Researcher: Our target is a transcriptional regulator of the PadR family, and the binder is a helical minibinder of 64 residues.

The target sequence is: MGGENVKSWTSRPQSGSVRGMADSGVNPTAAALLGLLHEGPMTGGQLMAAAERRLAPYWSMTRSQVYRELPVLAEKGLVRLGKPGPRMSQPYAITAAGKRTFSRWLTEEPGRDTIRNPIALRFAFGNLHSASQLKNLQTAANEYHTEALARVREQVKNAKKEGETYDASALEFAVAYHKAALSWLKSAPVG

The starting binder is: MEEHFRALRAQIEQDIRAGTATPRFKREMLEAYLFYRSEYVRQNGTPDSPATAALGRAMARLLE

Predicted structure:
């Protein structure tokens, strides 16, 4: 969830009563790719690397998703594939239509988030676990979140150094998430 | 079209040269390859072209 200044989502009627509200026609992953391409042309690999660097702490995407979206965006005229460069590289570039579509997407309601925490799911059935299973789970989760927190904190620091205020703010959501997970794990019932 | 096949092939070849393909990376690239192949047949009515063959060979090398 970027630091959008979206003013419209609080003032409209509920479902079905407003006909024909135009929408951008892109899903959030496709929109993220359009957003990244504002920086300049990128290959699919460069896009994946940029997504990992800027978005992954709070918005994951797989390589298969990236490569599936790019031809679809091209068919819609929102990106174009550039000429082959050195070592046959061919970057995608956002078009004027792609920029307009991204701007429209930014004004749409963001929808609700979902929480899919596999550790919490397993603890919900803790009565069906052995004590050693729960302890191993807690230990592994602590290690993961500790390492993830350190990585995201470094990303926040770097974003602030570069004056990237909105990137830093979005990354701080991931900092808060990992801190909350670690706090929860301290109180988790293990035998 | 075929230009997207060439772009994907080039990326696969770069990743083979880098020697960094993990099992997860291979699965994700296979999914992308299968999607591209399916879309090509749907758009063109034929299973074969030089571009699809070249991409298939690159994919086979990645998966070895």
């Amino acid at each position: 969830m970027g630091g959008e200044n979206v003013k419209s989502w609080t003032s409209r009627p509920q479902s079905g009563s407003v006909r024909g509200m135009a929408d951008s026609g892109v899903n959030p992953t496709a929109a993220a790719l359009l957003g990244l391409l504002h920086e300049g042309p990128m290959t699919g690999g460069q896009l994946m690397a940029a997504a990992e660097r800027r978005l992954a702490p709070y918005w994951s995407m797989t390589r298969s998703q990236v490569y599936r979206e790019l031809p679809v965006l091209a068919e819609k005229g929102l990106v174009r594939l550039g000429k082959p460069g050195p070592r046959m590289s061919q970057p995608y570039a956002i078009t004027a239509a792609g920029k307009r579509t991204f701007s429209r997407w930014l004004t749409e309601e963001p929808g609700r988030d979902t929480i899919r925490n596999p550790i919490a799911l397993r603890f919900a059935f803790g009565n069906l676990h052995s004590a050693s299973q729960l302890k191993n789970l807690q230990t592994a989760a602590n290690e993961y979140h500790t390492e993830a927190l350190a990585r995201v904190r470094e990303q926040v620091k770097n974003a602030k150094k570069e004056g990237e205020t909105y990137d830093a703010s979005a990354l701080e959501f991931a900092v808060a998430y990992h801190k909350a997970a670690l706090s929860w794990l301290k109180s988790a019932p293990v035998g | 079209m075929e230009e997207h096949f060439r772009a994907l092939r080039a990326q696969i070849e770069q990743d083979i040269r880098a020697g960094t393909a993990t099992p997860r990376f291979k699965r994700e690239m296979l999914e992308a390859y299968l999607f591209y192949r399916s879309e090509y047949v749907r758009q063109n009515g034929t299973p074969d072209s030089p571009a699809t063959a070249a991409l298939g060979r690159a994919m086979a090398r990645l998966l070895e």

Where do they meet?

Modeller: Mainly along the target helix carrying Arg63, Ser64, Tyr67, Arg68 and Pro71, with Gly45 and the strand residues Leu81 and Tyr92 also involved. The binder presents its first two helices. All structures and outcomes here are computed, and none is measured. Each round is compared with the incumbent, the best design so far.

Researcher: Is predicted binding worse or better with binder phenylalanine 35 changed to tyrosine?

Modeller: Neither; it is about the same, so the incumbent stays. Either ring, on the second helix, lies against the target's Arg68, and the added hydroxyl appears to contribute little.

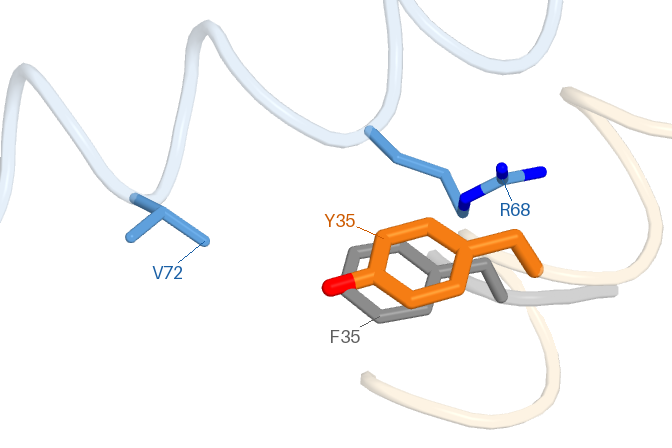
Phenylalanine 35 to tyrosine, with the old side chain in gray, the new in orange, and target residues Arg68 and Val72 in blue. The close-ups each come from a single predicted structure, whose polar contacts are dashed; the description keeps to bonds found in a majority of the models.

Researcher: Is phenylalanine 35 to aspartate predicted to strengthen or weaken binding?

Modeller: To weaken it greatly. A negative charge might seem suited to the target's Arg68, but the variant cannot be placed reliably. Short aspartate probably cannot replace the broad surface the ring offers that arginine.

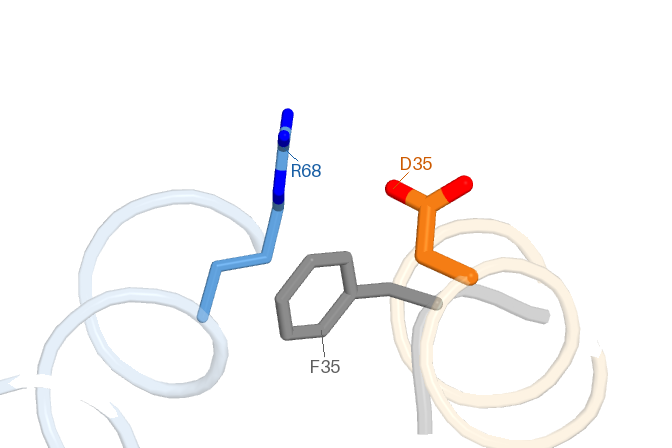
Phenylalanine 35 to aspartate, overlaid on the incumbent's pose beside target Arg68.

Researcher: Do histidine 4 to leucine and tyrosine 36 to methionine together leave the target bound more firmly?

Modeller: No, far less firmly in the prediction, and the binding arrangement becomes uncertain. In the incumbent, His4 nestles among the target's Pro71, Leu81 and Tyr92, hydrogen bonding to Tyr92. Binder Tyr36 touches target Tyr67 and Pro71 and hydrogen bonds to the Tyr67 backbone. The greasy replacements cannot reproduce those bonds, though this round cannot apportion the blame.

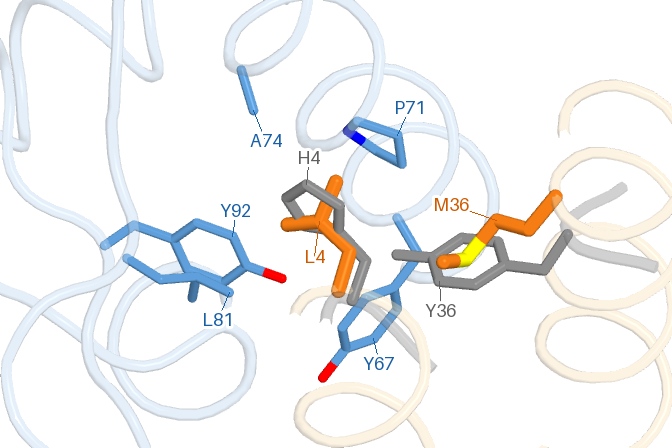
Histidine 4 to leucine and tyrosine 36 to methionine, near target Tyr67, Pro71, Leu81 and Tyr92.

Researcher: Is modelled binding worse or better with glutamate 3 to asparagine?

Modeller: Essentially unchanged, so Glu3 stays. It rests on the target's Leu81 from the start of the first helix, whereas asparagine only grazes Leu81 and Gln90. That contact seems to matter little.

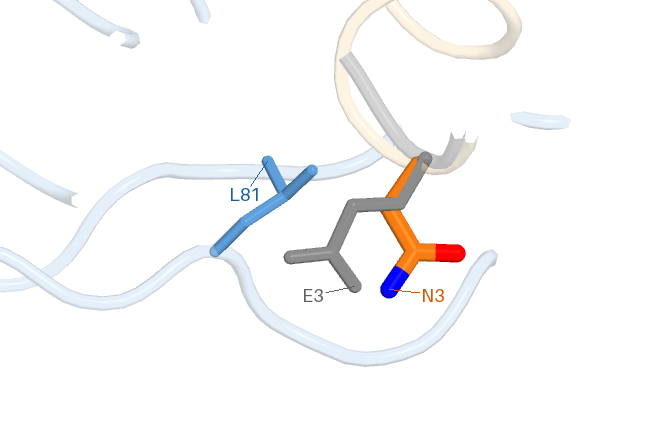
Glutamate 3 to asparagine, beside target Leu81.

Researcher: Should we expect tyrosine 36 to glutamate to strengthen or weaken binding?

Modeller: The prediction is much weaker binding, with no dependable placement. Glutamate likely forfeits the ring's packing on target Tyr67 and Pro71, and a carboxylate cannot donate a hydrogen bond to the backbone as the hydroxyl can.

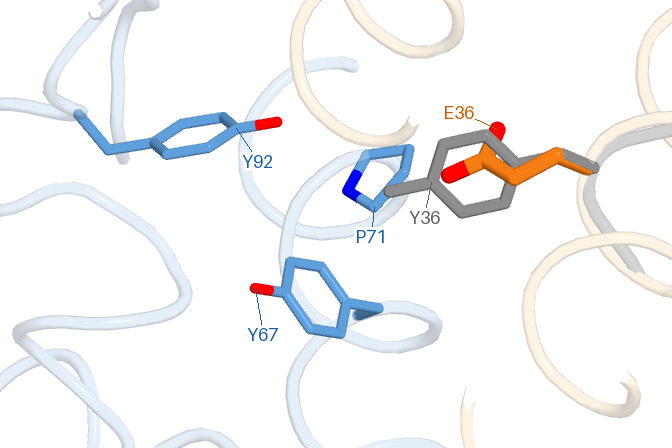
Tyrosine 36 to glutamate, overlaid on the incumbent's pose near target Tyr67, Pro71 and Tyr92.

Researcher: Does glutamate 28 to tyrosine hold the target more firmly than the incumbent does?

Modeller: No, the predicted hold is far looser. Glu28, on the second helix, sits against target Thr62 and Arg63, forming a salt bridge with Arg63 and a hydrogen bond to its backbone. The variant's geometry is unreliable, but a bulky neutral ring presumably cannot supply that pairing.

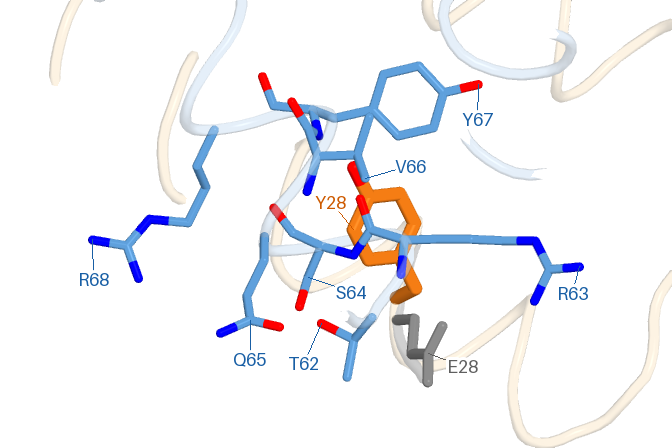
Glutamate 28 to tyrosine, overlaid on the incumbent's pose along target Thr62 through Arg68.

Researcher: Is binding worse or better with phenylalanine 25 to valine?

Modeller: Far better, as predicted, and this becomes the incumbent. Both side chains contact the target's Arg63, while binder Glu31 stops packing against target Ser64. Those contacts do not explain the gain. Perhaps the smaller residue lets the second helix settle more comfortably around Arg63.

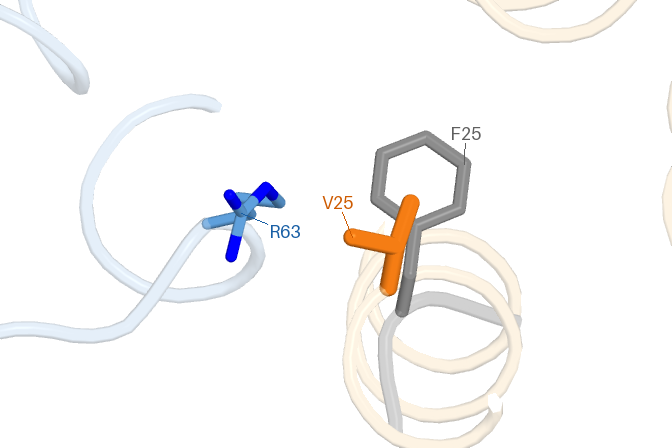
Phenylalanine 25 to valine, beside target Arg63.

Researcher: With Val25 in place, is glutamine 11 to aspartate predicted to strengthen or weaken binding?

Modeller: To strengthen it greatly, so it is carried forward too. Gln11, on the first helix, hydrogen bonds to the target's Gly45 backbone and leans on Tyr67. Aspartate keeps both interactions and adds hydrogen bonds to the Gly44 backbone and to Tyr67, although binder Ala10 loses touch with target Met88. The glycines begin a target helix, where exposed backbone NH groups tend to welcome a negative charge, which plausibly explains the gain.

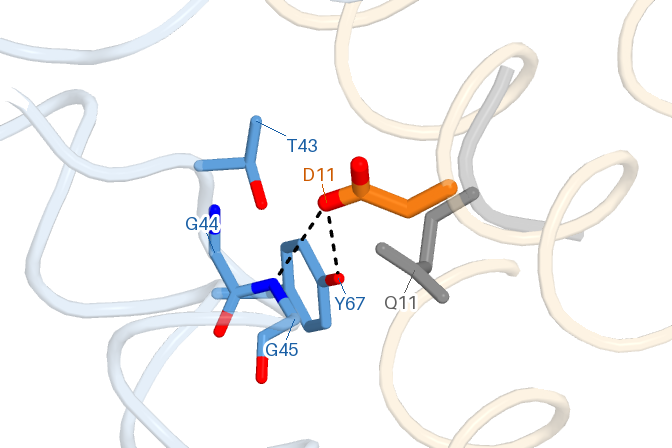
Glutamine 11 to aspartate, among target Thr43, Gly44, Gly45 and Tyr67.

Researcher: Does aspartate 11 to isoleucine leave the target more firmly bound?

Modeller: No, much less firmly, by prediction. Isoleucine still touches target Gly44, Gly45 and Tyr67 but makes none of the hydrogen bonds. Binder Glu31 also loses its bond to target Ser64, and binder Arg17 parts from target Arg87. Filling this space seems insufficient without a hydrogen bond acceptor.

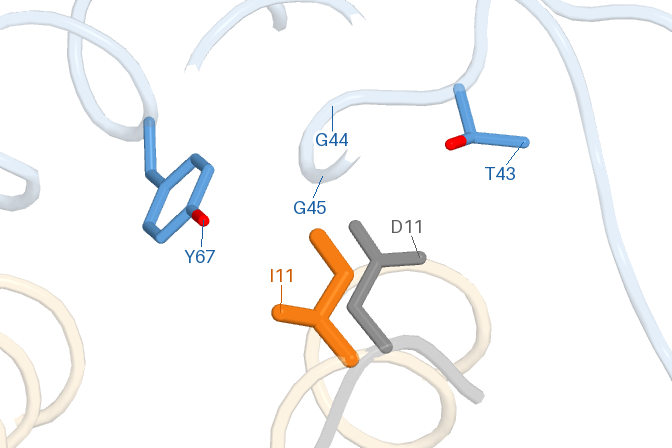
Aspartate 11 to isoleucine, among target Thr43, Gly44, Gly45 and Tyr67.

Researcher: Is binding worse or better with methionine 29 to tyrosine plus phenylalanine 35 to tyrosine?

Modeller: Neither; computed binding is about level, and the pair is not kept. Tyr29 covers target Arg63 and Tyr67 as methionine does, and Tyr35 still meets Arg68, so neither gains a partner.

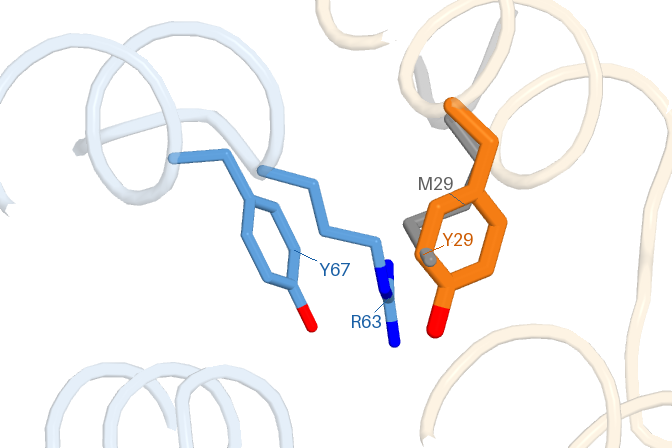
Methionine 29 to tyrosine, one of the paired changes, near target Arg63 and Tyr67.

Researcher: Are glutamate 3 to histidine and alanine 32 to glycine together predicted to strengthen or weaken binding?

Modeller: To weaken it sharply. His3 only brushes target Leu81 and Gln90, and Gly32 scarcely reaches target Ser64 and Tyr67, against which alanine fits closely. Glycine also tends to destabilize helices. Since asparagine loosens position 3 similarly without penalty, I suspect the glycine, but neither change is isolated.

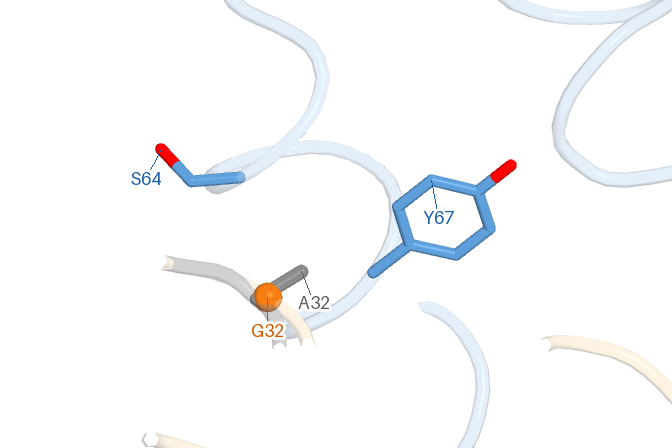
Alanine 32 to glycine, one of the paired changes, near target Ser64 and Tyr67.

Researcher: Does methionine 29 to tyrosine alone give a firmer hold?

Modeller: No, the modelled hold is about as firm, so Met29 stays. Both residues span the target's Arg63 and Tyr67, suggesting that a flexible chain or an aromatic ring can provide the surface needed.

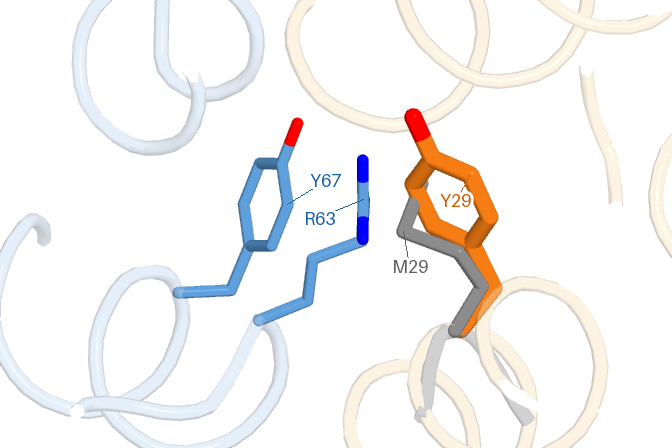
Methionine 29 to tyrosine, against target Arg63 and Tyr67.

Researcher: Is binding worse or better with glutamate 28 to asparagine and tyrosine 36 to tryptophan?

Modeller: Far worse in the prediction, with no trustworthy bound structure. Asparagine lacks the charge that pairs with target Arg63, while tryptophan is larger than tyrosine and lacks the hydroxyl that reaches the target's Tyr67 backbone. Either or both could be responsible.

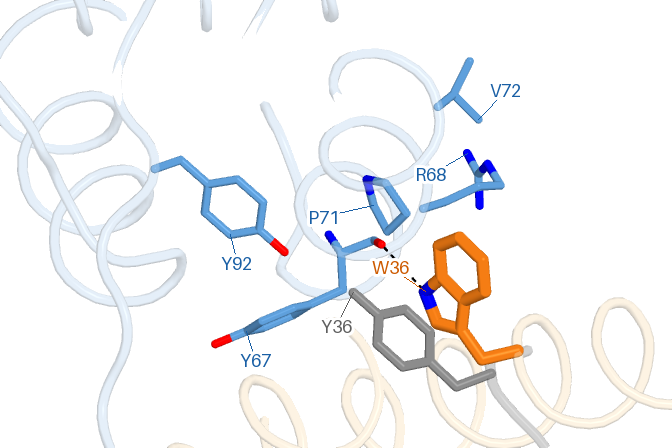
Tyrosine 36 to tryptophan, one of the paired changes, near target Tyr67, Arg68, Pro71 and Tyr92.

Researcher: Is phenylalanine 35 to lysine expected to strengthen or weaken binding?

Modeller: It is expected to weaken it greatly. Lysine still lies along the target's Arg68, but puts one positive charge beside another. Since aspartate also fares badly, losing the ring may matter as well as any repulsion.

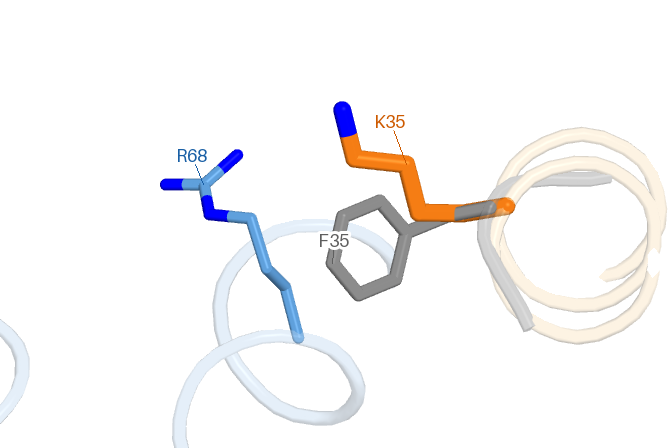
Phenylalanine 35 to lysine, beside target Arg68.

Researcher: Do phenylalanine 35 to tyrosine and threonine 52 to leucine leave the target bound more firmly?

Modeller: Yes, more firmly in the prediction, and both join the incumbent. Tyr35 keeps the contact with target Arg68, while position 52, on the binder's third helix, has no lasting target contact before or after, so the contacts offer no explanation. Tyr35 makes little difference in earlier rounds, hinting that leucine helps, perhaps by stabilizing its helix, but Leu52 is never tried alone.

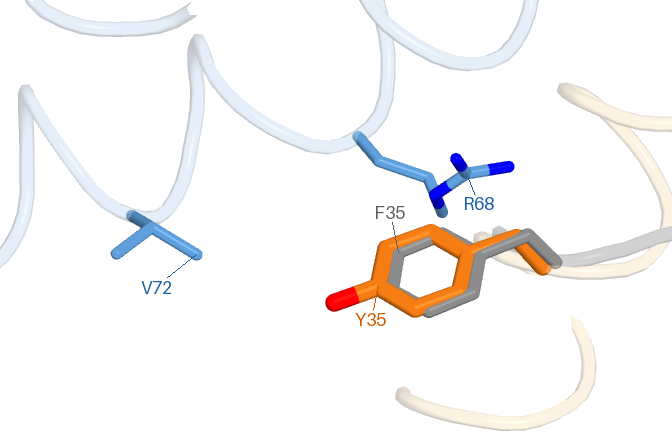
Phenylalanine 35 to tyrosine, one of the paired changes, near target Arg68 and Val72.

Researcher: Is predicted binding worse or better with alanine 32 to leucine?

Modeller: Far worse. Leucine reaches target Arg63 and Ser64 as well as Tyr67. However, binder Asp11 loses its bond to the target's Gly44 backbone, and binder Glu28 loses both its Thr62 contact and its bond to the Arg63 backbone. The extra bulk probably wedges the surfaces apart.

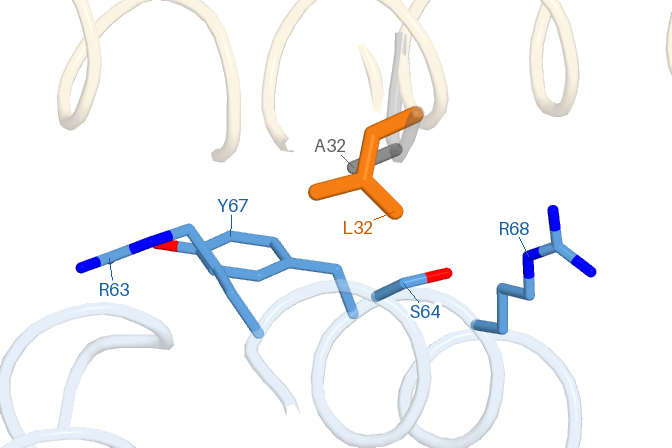
Alanine 32 to leucine, among target Arg63, Ser64, Tyr67 and Arg68.

Researcher: Which design ranks highest overall?

Modeller: The one combining phenylalanine 25 to valine, glutamine 11 to aspartate, phenylalanine 35 to tyrosine and threonine 52 to leucine. Its predicted binding is far better than the starting binder's, and its interface is modelled with confidence.

Its sequence is: MEEHFRALRADIEQDIRAGTATPRVKREMLEAYLYYRSEYVRQNGTPDSPALAALGRAMARLLE

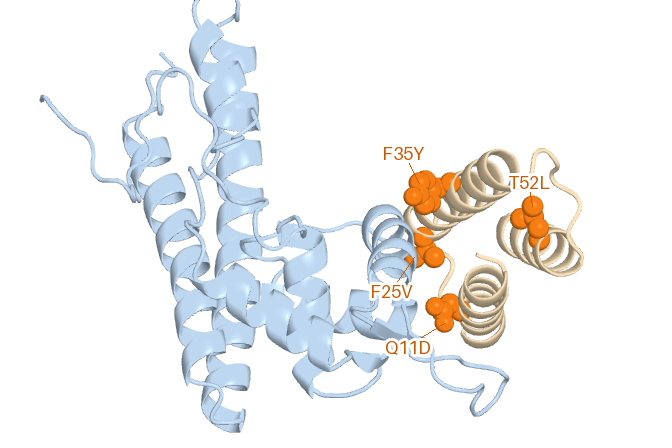
The whole final complex, with the target in pale blue, the binder in pale orange, and side chains that differ from the start as orange spheres.

Researcher: What does this target want from a binder?

Modeller: The predictions favor two acidic anchors: Asp11 for the target's Gly44, Gly45 and Tyr67, and Glu28 for its Arg63. They favor Tyr36 for packing and hydrogen bonding at target Tyr67. Binder His4 plays a similar part at target Tyr92, though its contribution is not isolated.

Elsewhere on the binder, they prefer valine to phenylalanine at 25, a small alanine at 32, and an uncharged aromatic ring at 35. Position 29 accepts methionine or tyrosine, position 3 tolerates asparagine, and Leu52 may help from outside the interface. They argue against a greasy residue at 11, a bulky neutral one at 28, extra bulk or possibly glycine at 32, either charge at 35, and giving up the tyrosine at 36.